Q: A tyrosine sits beside a phenylalanine in a short helix of this target, an NADPH-dependent FMN reductase from Bacteroidota. The binder is a nanobody, and both chains are numbered sequentially.

Target: MSMRLLTIGASSSRKSINRAFAIWAGQQFDADLDDVDLNDFEMPIYSEDRQAESGIPSLAHDFKSKIKACDGIIVSFAEHNGSYTAAFKNIIDWVSVIDKELWEQKPMLLLSTSPGRRGGKTLLELAVNDFPLRAGRVCAHFALPSFYANFENGIKDQTIRLEFDIAAGALREAIAASASTSY

Starting nanobody: QVQLVESGGGSAQPGGSLRLSCAVSGSTLTIVELGWFRQAPGKQRELVARIDRYLGETNYADSVKGRFTISRDNGWNTVYLQSNSLKPEDSAVYYCNVEMFDNEVEEFYDYWGQGTQVTVSS

Predicted complex (target, then binder):
């Protein structure tokens, strides 16, 4: 039985280190990966007027379907001005009007990285508190500081790698527990 | 400080090949991307090819896909452009580009070579 992971780099930059980190993290699992490129989900900026006038974009439903189809989710956040990137936030705003249980109780691993020493930690801490309010089962979180110093084809430092492996193990256990539970 | 030295330019016949090289030296900053751009007279400088060190991706301009190949040495100090099936419209000054990151000040920097002429007879 093949596990399916949704991996999300929460940035629309084509040079997205967070997309690279999310994909790499998913590759540490024995799983089929559904890699999301946020550029495939460009929608008008959410507003109530746009929703009333034109309805919910089909891309928002496509994104929701990816959440529904997966066994677990890995998100790596890019931080813009202490918050989510606009591209990610807009997707979340549109998807949230489909169903308030946005993440459908899926087990989640929340990551962040940046070129700087904080590694996106401020936003990661905010997301850890926010995602459960939208039905995300946050199993663990991990920030990778100083991406270009600490990452090349994987996390280079063995101590940092062990911390990541513990976080990934929590997601793996949560997914396995869900699969064994008859619903 | 940072020096980018291009070589391998020159003249070619249509259908011919040239291999451009660029040696990067003079800095301890982290190289994150190597690339080639070109500029023909009267036109804007355009991307030809680039290779992202940490993302493992290459990108090519549509006009050169399938004909040009970017590569680099294992140390990420030399970038190459193998330019096959050359056409007159490939005639331009070709510039080497490197993007670096300074972990101390947390800033990106772009550096450029002085350019090498490629001329394909028409």
């Amino acid at each position: 039985m093949s596990m399916r992971l949704l991996t999300i780099g929460a940035s629309s930059s084509r040079k997205s280190i967070n997309r690279a980190f999310a994909i790499w993290a998913g590759q540490q699992f024995d799983a089929d990966l559904d890699d999301v490129d946020l550029n495939d989900f460009e929608m008008p900026i959410y507003s109530e007027d746009r929703q009333a006038e034109s309805g919910i974009p089909s891309l928002a439903h496509d994104f929701k379907s990816k959440i529904k189809a997966c066994d677990g989710i890995i998100v790596s956040f890019a931080e813009h001005n202490g918050s989510y990137t606009a591209a990610f936030k807009n997707i979340i705003d549109w998807v949230s009007v489909i169903d308030k249980e946005l993440w459908e109780q899926k087990p989640m691993l929340l990551l962040s990285t940046s070129p700087g020493r904080r590694g996106g930690k401020t936003l990661l801490e905010l997301a850890v508190n926010d995602f459960p309010l939208r039905a995300g089962r946050v199993c663990a979180h991990f920030a990778l500081p100083s991406f270009y110093a600490n990452f090349e084809n994987g996390i280079k430092d063995q101590t940092i790698r062990l911390e990541f492996d513990i976080a990934a193990g929590a997601l793996r256990e949560a997914i396995a527990a869900s699969a064994s539970t008859s619903y | 400080q940072v020096q980018l030295v291009e070589s391998g330019g020159g003249s070619a016949q249509p259908g011919g090949s040239l291999r451009l090289s660029c040696a990067v030296s003079g800095s301890t900053l982290t190289i994150v991307e190597l690339g080639w751009f070109r500029q023909a007279p009267g036109k804007q400088r355009e991307l030809v090819a680039r290779i992202d060190r940490y993302l493992g991706e290459t990108n090519y301009a549509d006009s050169v896909k399938g004909r040009f190949t970017i590569s680099r040495d294992n140390g990420w100090n030399t970038v190459y452009l193998q330019s096959n099936s050359l056409k007159p419209e490939d005639s331009a000054v070709y510039y080497c580009n490197v993007e670096m990151f300074d972990n101390e000040v947390e800033e990106f920097y772009d550096y450029w070579g002085q350019g090498t002429q490629v001329t394909v007879s028409s």

What are the outcomes based on?

A: Every structure and every effect on binding is computed, not measured. Each mutant is compared with the running best, initially the starting nanobody.

Q: I'm worried that Y54H+F101Y in the nanobody might wreck binding. Should I be?

A: Yes, binding is predicted to worsen. CDR2 gets a smaller, more polar ring, and the CDR3 ring gains a hydroxyl. Neither the start nor the mutant has a trustworthy pose, so contacts cannot explain the drop.

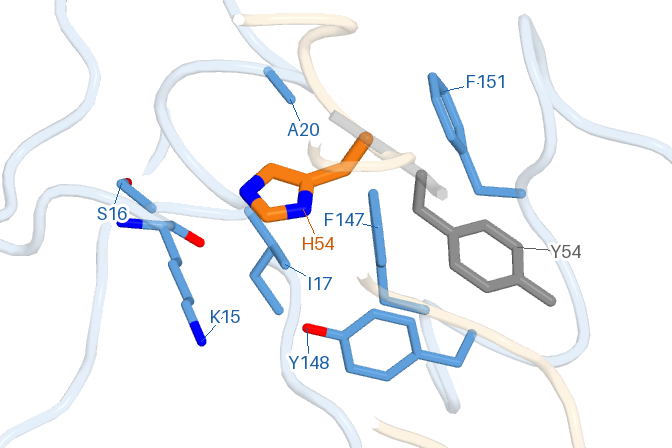
Y54H near target K15, F147, Y148 and F151, with the old side chain gray, the new one orange and target residues blue. Each close-up shows one of several predicted models, with close polar atoms joined by dashes; only those that persist from model to model count as bonds in the text.

Q: Good or bad for binding: R50E+F101L?

A: Bad, by prediction. A CDR2 charge flips from positive to negative and CDR3 loses an aromatic ring, with the binder's placement still uncertain.

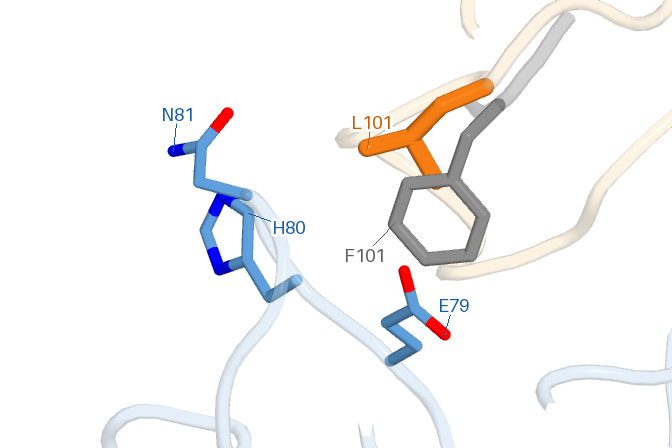
F101L near target E79, H80 and N81, with the old binder overlaid on the new pose.

Q: With E33P+E99P+E106R, is binding tightened or loosened?

A: Loosened, by the look of the model. Glutamates disappear from CDR1 and CDR3, and the prolines could strain the backbone, but no reliable pose shows whether either matters.

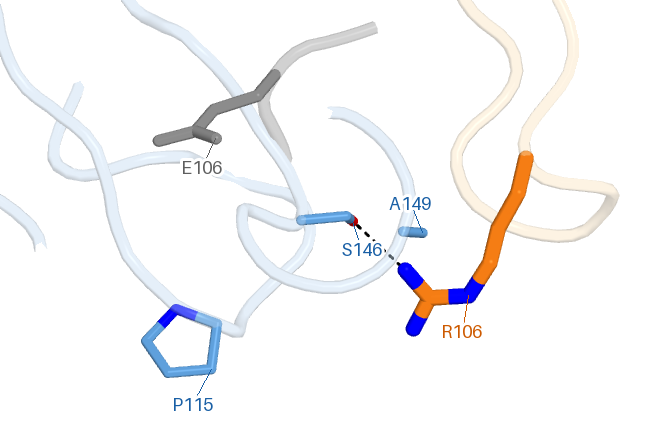
E106R near target P115, S146 and A149, with the old binder overlaid on the new pose.

Q: What consequence does R53N+Y54D have?

A: Computed binding becomes weaker. CDR2 trades a positive charge and a ring for short polar side chains, one acidic. Its contacts remain unknown.

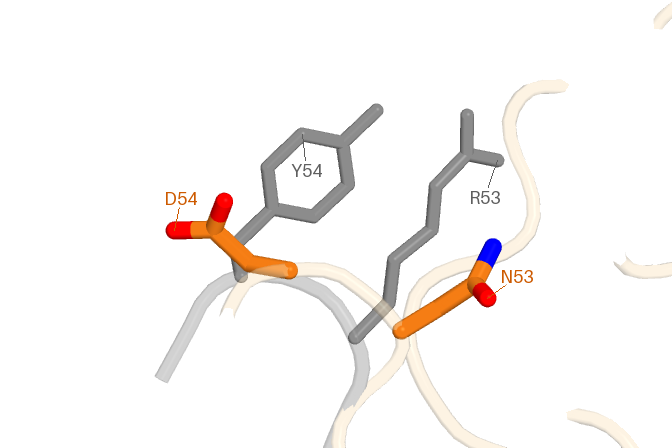
R53N+Y54D, with the old binder overlaid on the new pose and no target residue close enough to draw.

Q: Does E33Q+L55Y+N103Y reduce binding?

A: Yes, it is expected to. Neutralizing a CDR1 acid and adding tyrosines to CDR2 and CDR3 yields no settled pose.

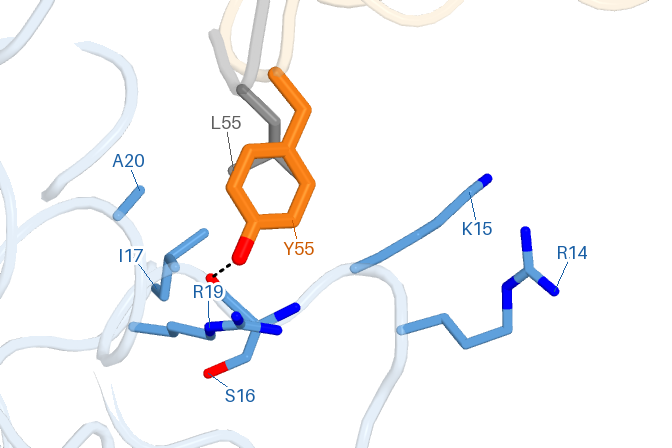
L55Y near target K15, S16, R19 and A20.

Q: Should I worry that R50Q+Y54F+N59S might wreck binding?

A: Yes, the prediction is worse. CDR2 sheds a charge, a ring hydroxyl and some bulk, without any dependable contacts to interpret. The start remains the running best.

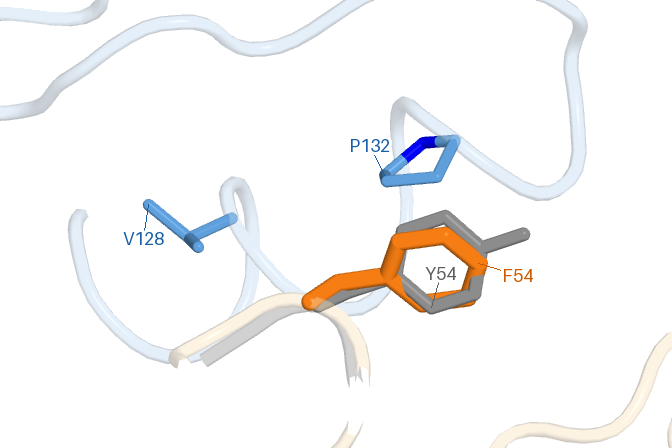
Y54F near target V128 and P132, with the old binder overlaid on the new pose.

Q: Is E57T+F108M good or bad for binding?

A: Good, with a large predicted gain, and it becomes the running best. A confident pose emerges. In CDR3, the binder's M108 lies against Y148, the target's helical tyrosine, whose ring suits a flexible, nonpolar partner. In CDR2, T57 only grazes the target's R14.

Losing an acid beside an arginine is not an obvious advantage, so the contacts explain this only partly, and neither swap is tested alone.

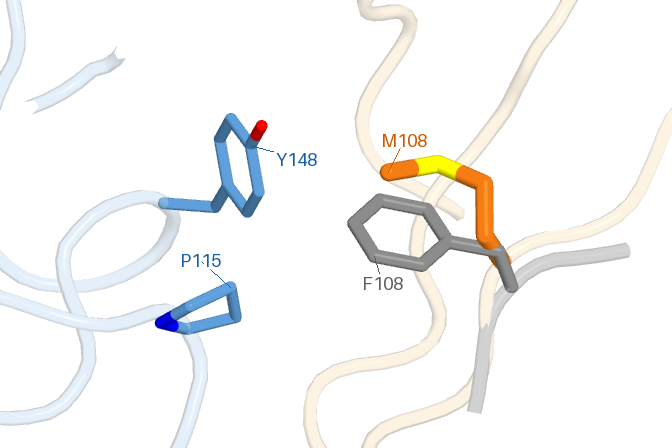
F108M near target P115 and Y148.

Q: Does E33F+E106R tighten binding or loosen it?

A: It loosens it greatly in the model. In the running best, the binder's E33 forms salt bridges with target R14 and K15. Its E106 rests on target G116 and pairs with R117 through both a salt bridge and a backbone hydrogen bond.

The mutant has no reliable pose. Those target loops are positively charged, so replacing the acids with a neutral ring and a positive charge probably removes attraction and adds repulsion.

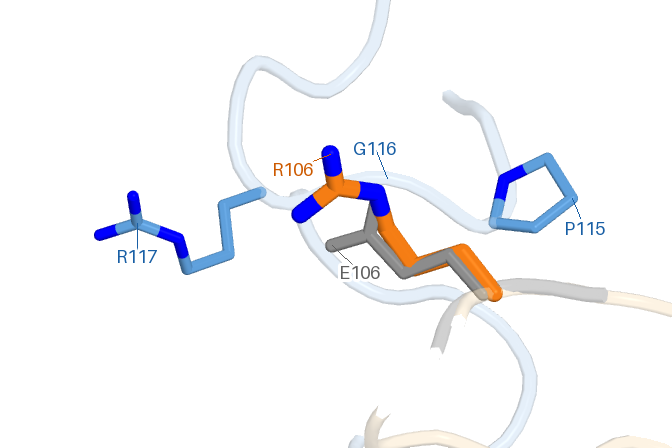
E106R near target P115, G116 and R117.

Q: What does T30V+R53K do to binding?

A: Predicted binding becomes stronger, and both swaps join the running best. In CDR1, T30 only brushes target Y148, whereas V30 packs against it. Valine has a methyl where threonine has a hydroxyl, which plausibly suits the ring better. In CDR2, K53 keeps the salt bridge that R53 makes with target E152. The visible change is at position 30, but the credit belongs to the pair.

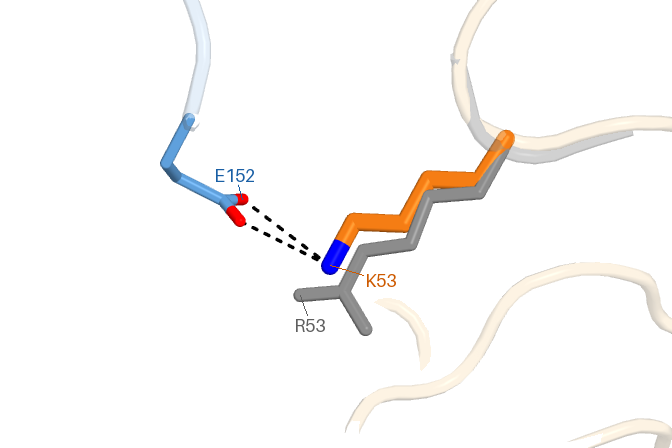
R53K near target E152.

Q: Does L55N+F101L reduce binding?

A: Yes, sharply, according to the prediction. The binder's L55 lies across target K15, S16, R19 and A20, where a loop leads into a helix. Its F101 sits against target P115 and Y148. With the swaps, the pose becomes uncertain. Asparagine is probably too polar to replace leucine's packing, and leucine lacks the flat face that phenylalanine offers to proline and tyrosine rings. Either could be responsible.

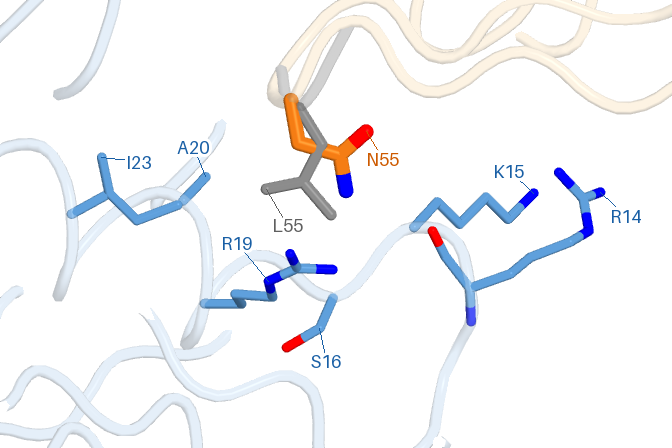
L55N near target K15, S16, R19 and A20, with the mutant overlaid on the earlier pose.

Q: Might L29G+D52M+M108F wreck binding?

A: No, the model says it should enhance it, and this becomes the running best. Position 29 in CDR1 has no lasting target contact as leucine or glycine. In CDR2, M52 packs on target K15 as D52 does, perhaps suiting the lysine's hydrocarbon stem better, while the binder's L55 loses its contact with K15. The restored F108 meets target Y148, just as methionine does.

No single swap can claim the gain. Still, methionine at 108 is evidently dispensable here, which hints that E57T matters more in the earlier jump.

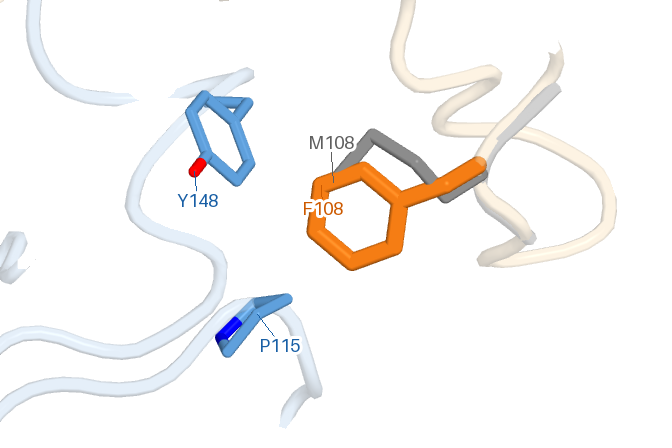
M108F near target P115 and Y148.

Q: Good or bad: R50Y+F101Y?

A: Bad, with a large predicted loss and no dependable pose. The binder's R50 packs against target R14 despite their like charges, so removing it might seem helpful. However, arginines can stack their flat ends, and tyrosine may not reproduce that fit. The hydroxyl added to F101 might also be hard to accommodate beside target P115 and Y148.

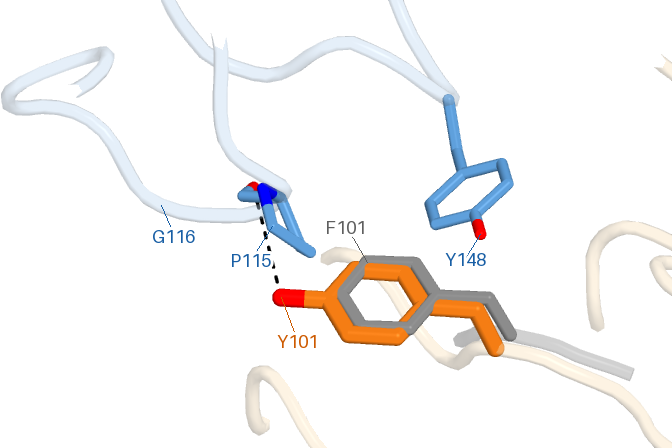
F101Y near target P115, G116 and Y148.

Q: With R50M+L55Q, is binding tightened or loosened?

A: Much loosened, by the look of the prediction, and the placement is again unclear. Methionine removes the like charge beside target R14, but also arginine's flat end. Glutamine puts an amide where the binder's L55 packs on target R19 and A20. As with asparagine, polarity may be unwelcome there, though the effects cannot be separated.

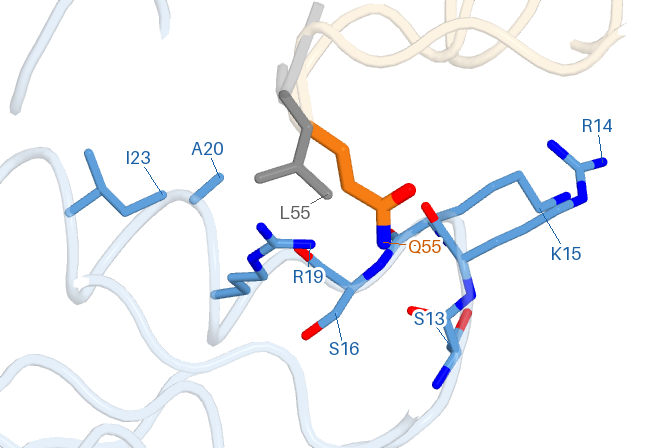
L55Q near target K15, S16, R19 and A20, with the mutant overlaid on the earlier pose.

Q: What consequence does Y54T+N59Y+E99D have?

A: Modelled binding becomes far weaker, with no convincing pose. The binder's Y54 nestles against the target's aromatic F147, Y148 and F151, a patch threonine is probably too small to cover. Its E99 forms a salt bridge with target K15, and aspartate keeps the charge but may fall short. N59 has no stable target contact, so the effect of tyrosine there is unexplained.

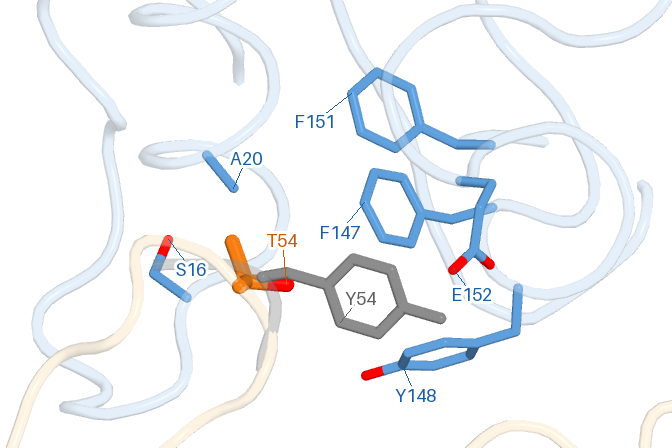
Y54T near target F147, Y148 and F151, with the mutant overlaid on the earlier pose.

Q: Does R50Y+N103M reduce binding?

A: Yes, it is predicted to reduce it greatly, leaving the pose uncertain. The binder's N103 packs on target Y148 and A149 and hydrogen-bonds to the A149 backbone. Methionine's side chain cannot supply such a bond. R50's packing on target R14 is also at stake, so N103M cannot take the blame alone.

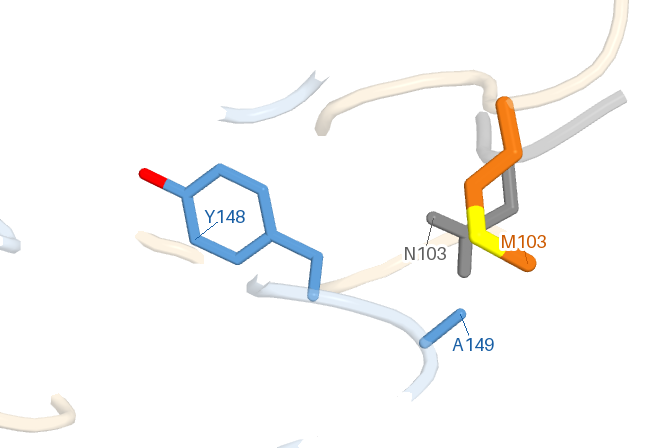
N103M near target Y148 and A149, with the mutant overlaid on the earlier pose.

Q: Which design is best overall?

A: The one carrying L29G+T30V+D52M+R53K+E57T, with position 108 back to phenylalanine. It has a confident interface and is predicted to bind far better than the start.

Final nanobody: QVQLVESGGGSAQPGGSLRLSCAVSGSTGVIVELGWFRQAPGKQRELVARIMKYLGTTNYADSVKGRFTISRDNGWNTVYLQSNSLKPEDSAVYYCNVEMFDNEVEEFYDYWGQGTQVTVSS

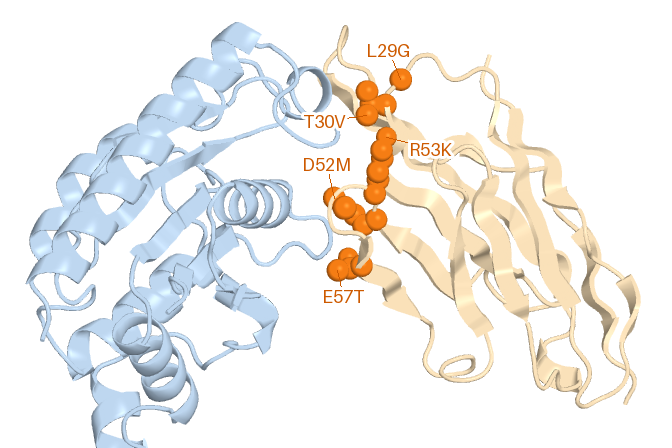
The final complex, with the target pale blue, the binder pale orange and side chains that differ from the start as orange spheres.

Q: What does this target want from a binder?

A: The predictions favor nonpolar and aromatic cover around target Y148, supplied by the binder's V30, V32, Y54, F101 and F108, with methionine also workable at 108. Y54 extends to target F147 and F151, and F101 to P115. The binder's small, polar N103 adds a hydrogen bond to the target's A149 backbone.

Around that core, they favor complementary charges: binder E33, E99 and E106 for target R14, K15 and R117 respectively, and binder K53 for target E152. Nonpolar M52 and L55 suit the target's K15 and its R19 and A20 patch. They also favor keeping the binder's T57, and its R50 despite the like charge nearby.

Avoid removing or shortening those acids, shrinking Y54, making position 55 polar, or replacing F101 or N103. Each warning comes from combined swaps, so the individual costs remain inferences.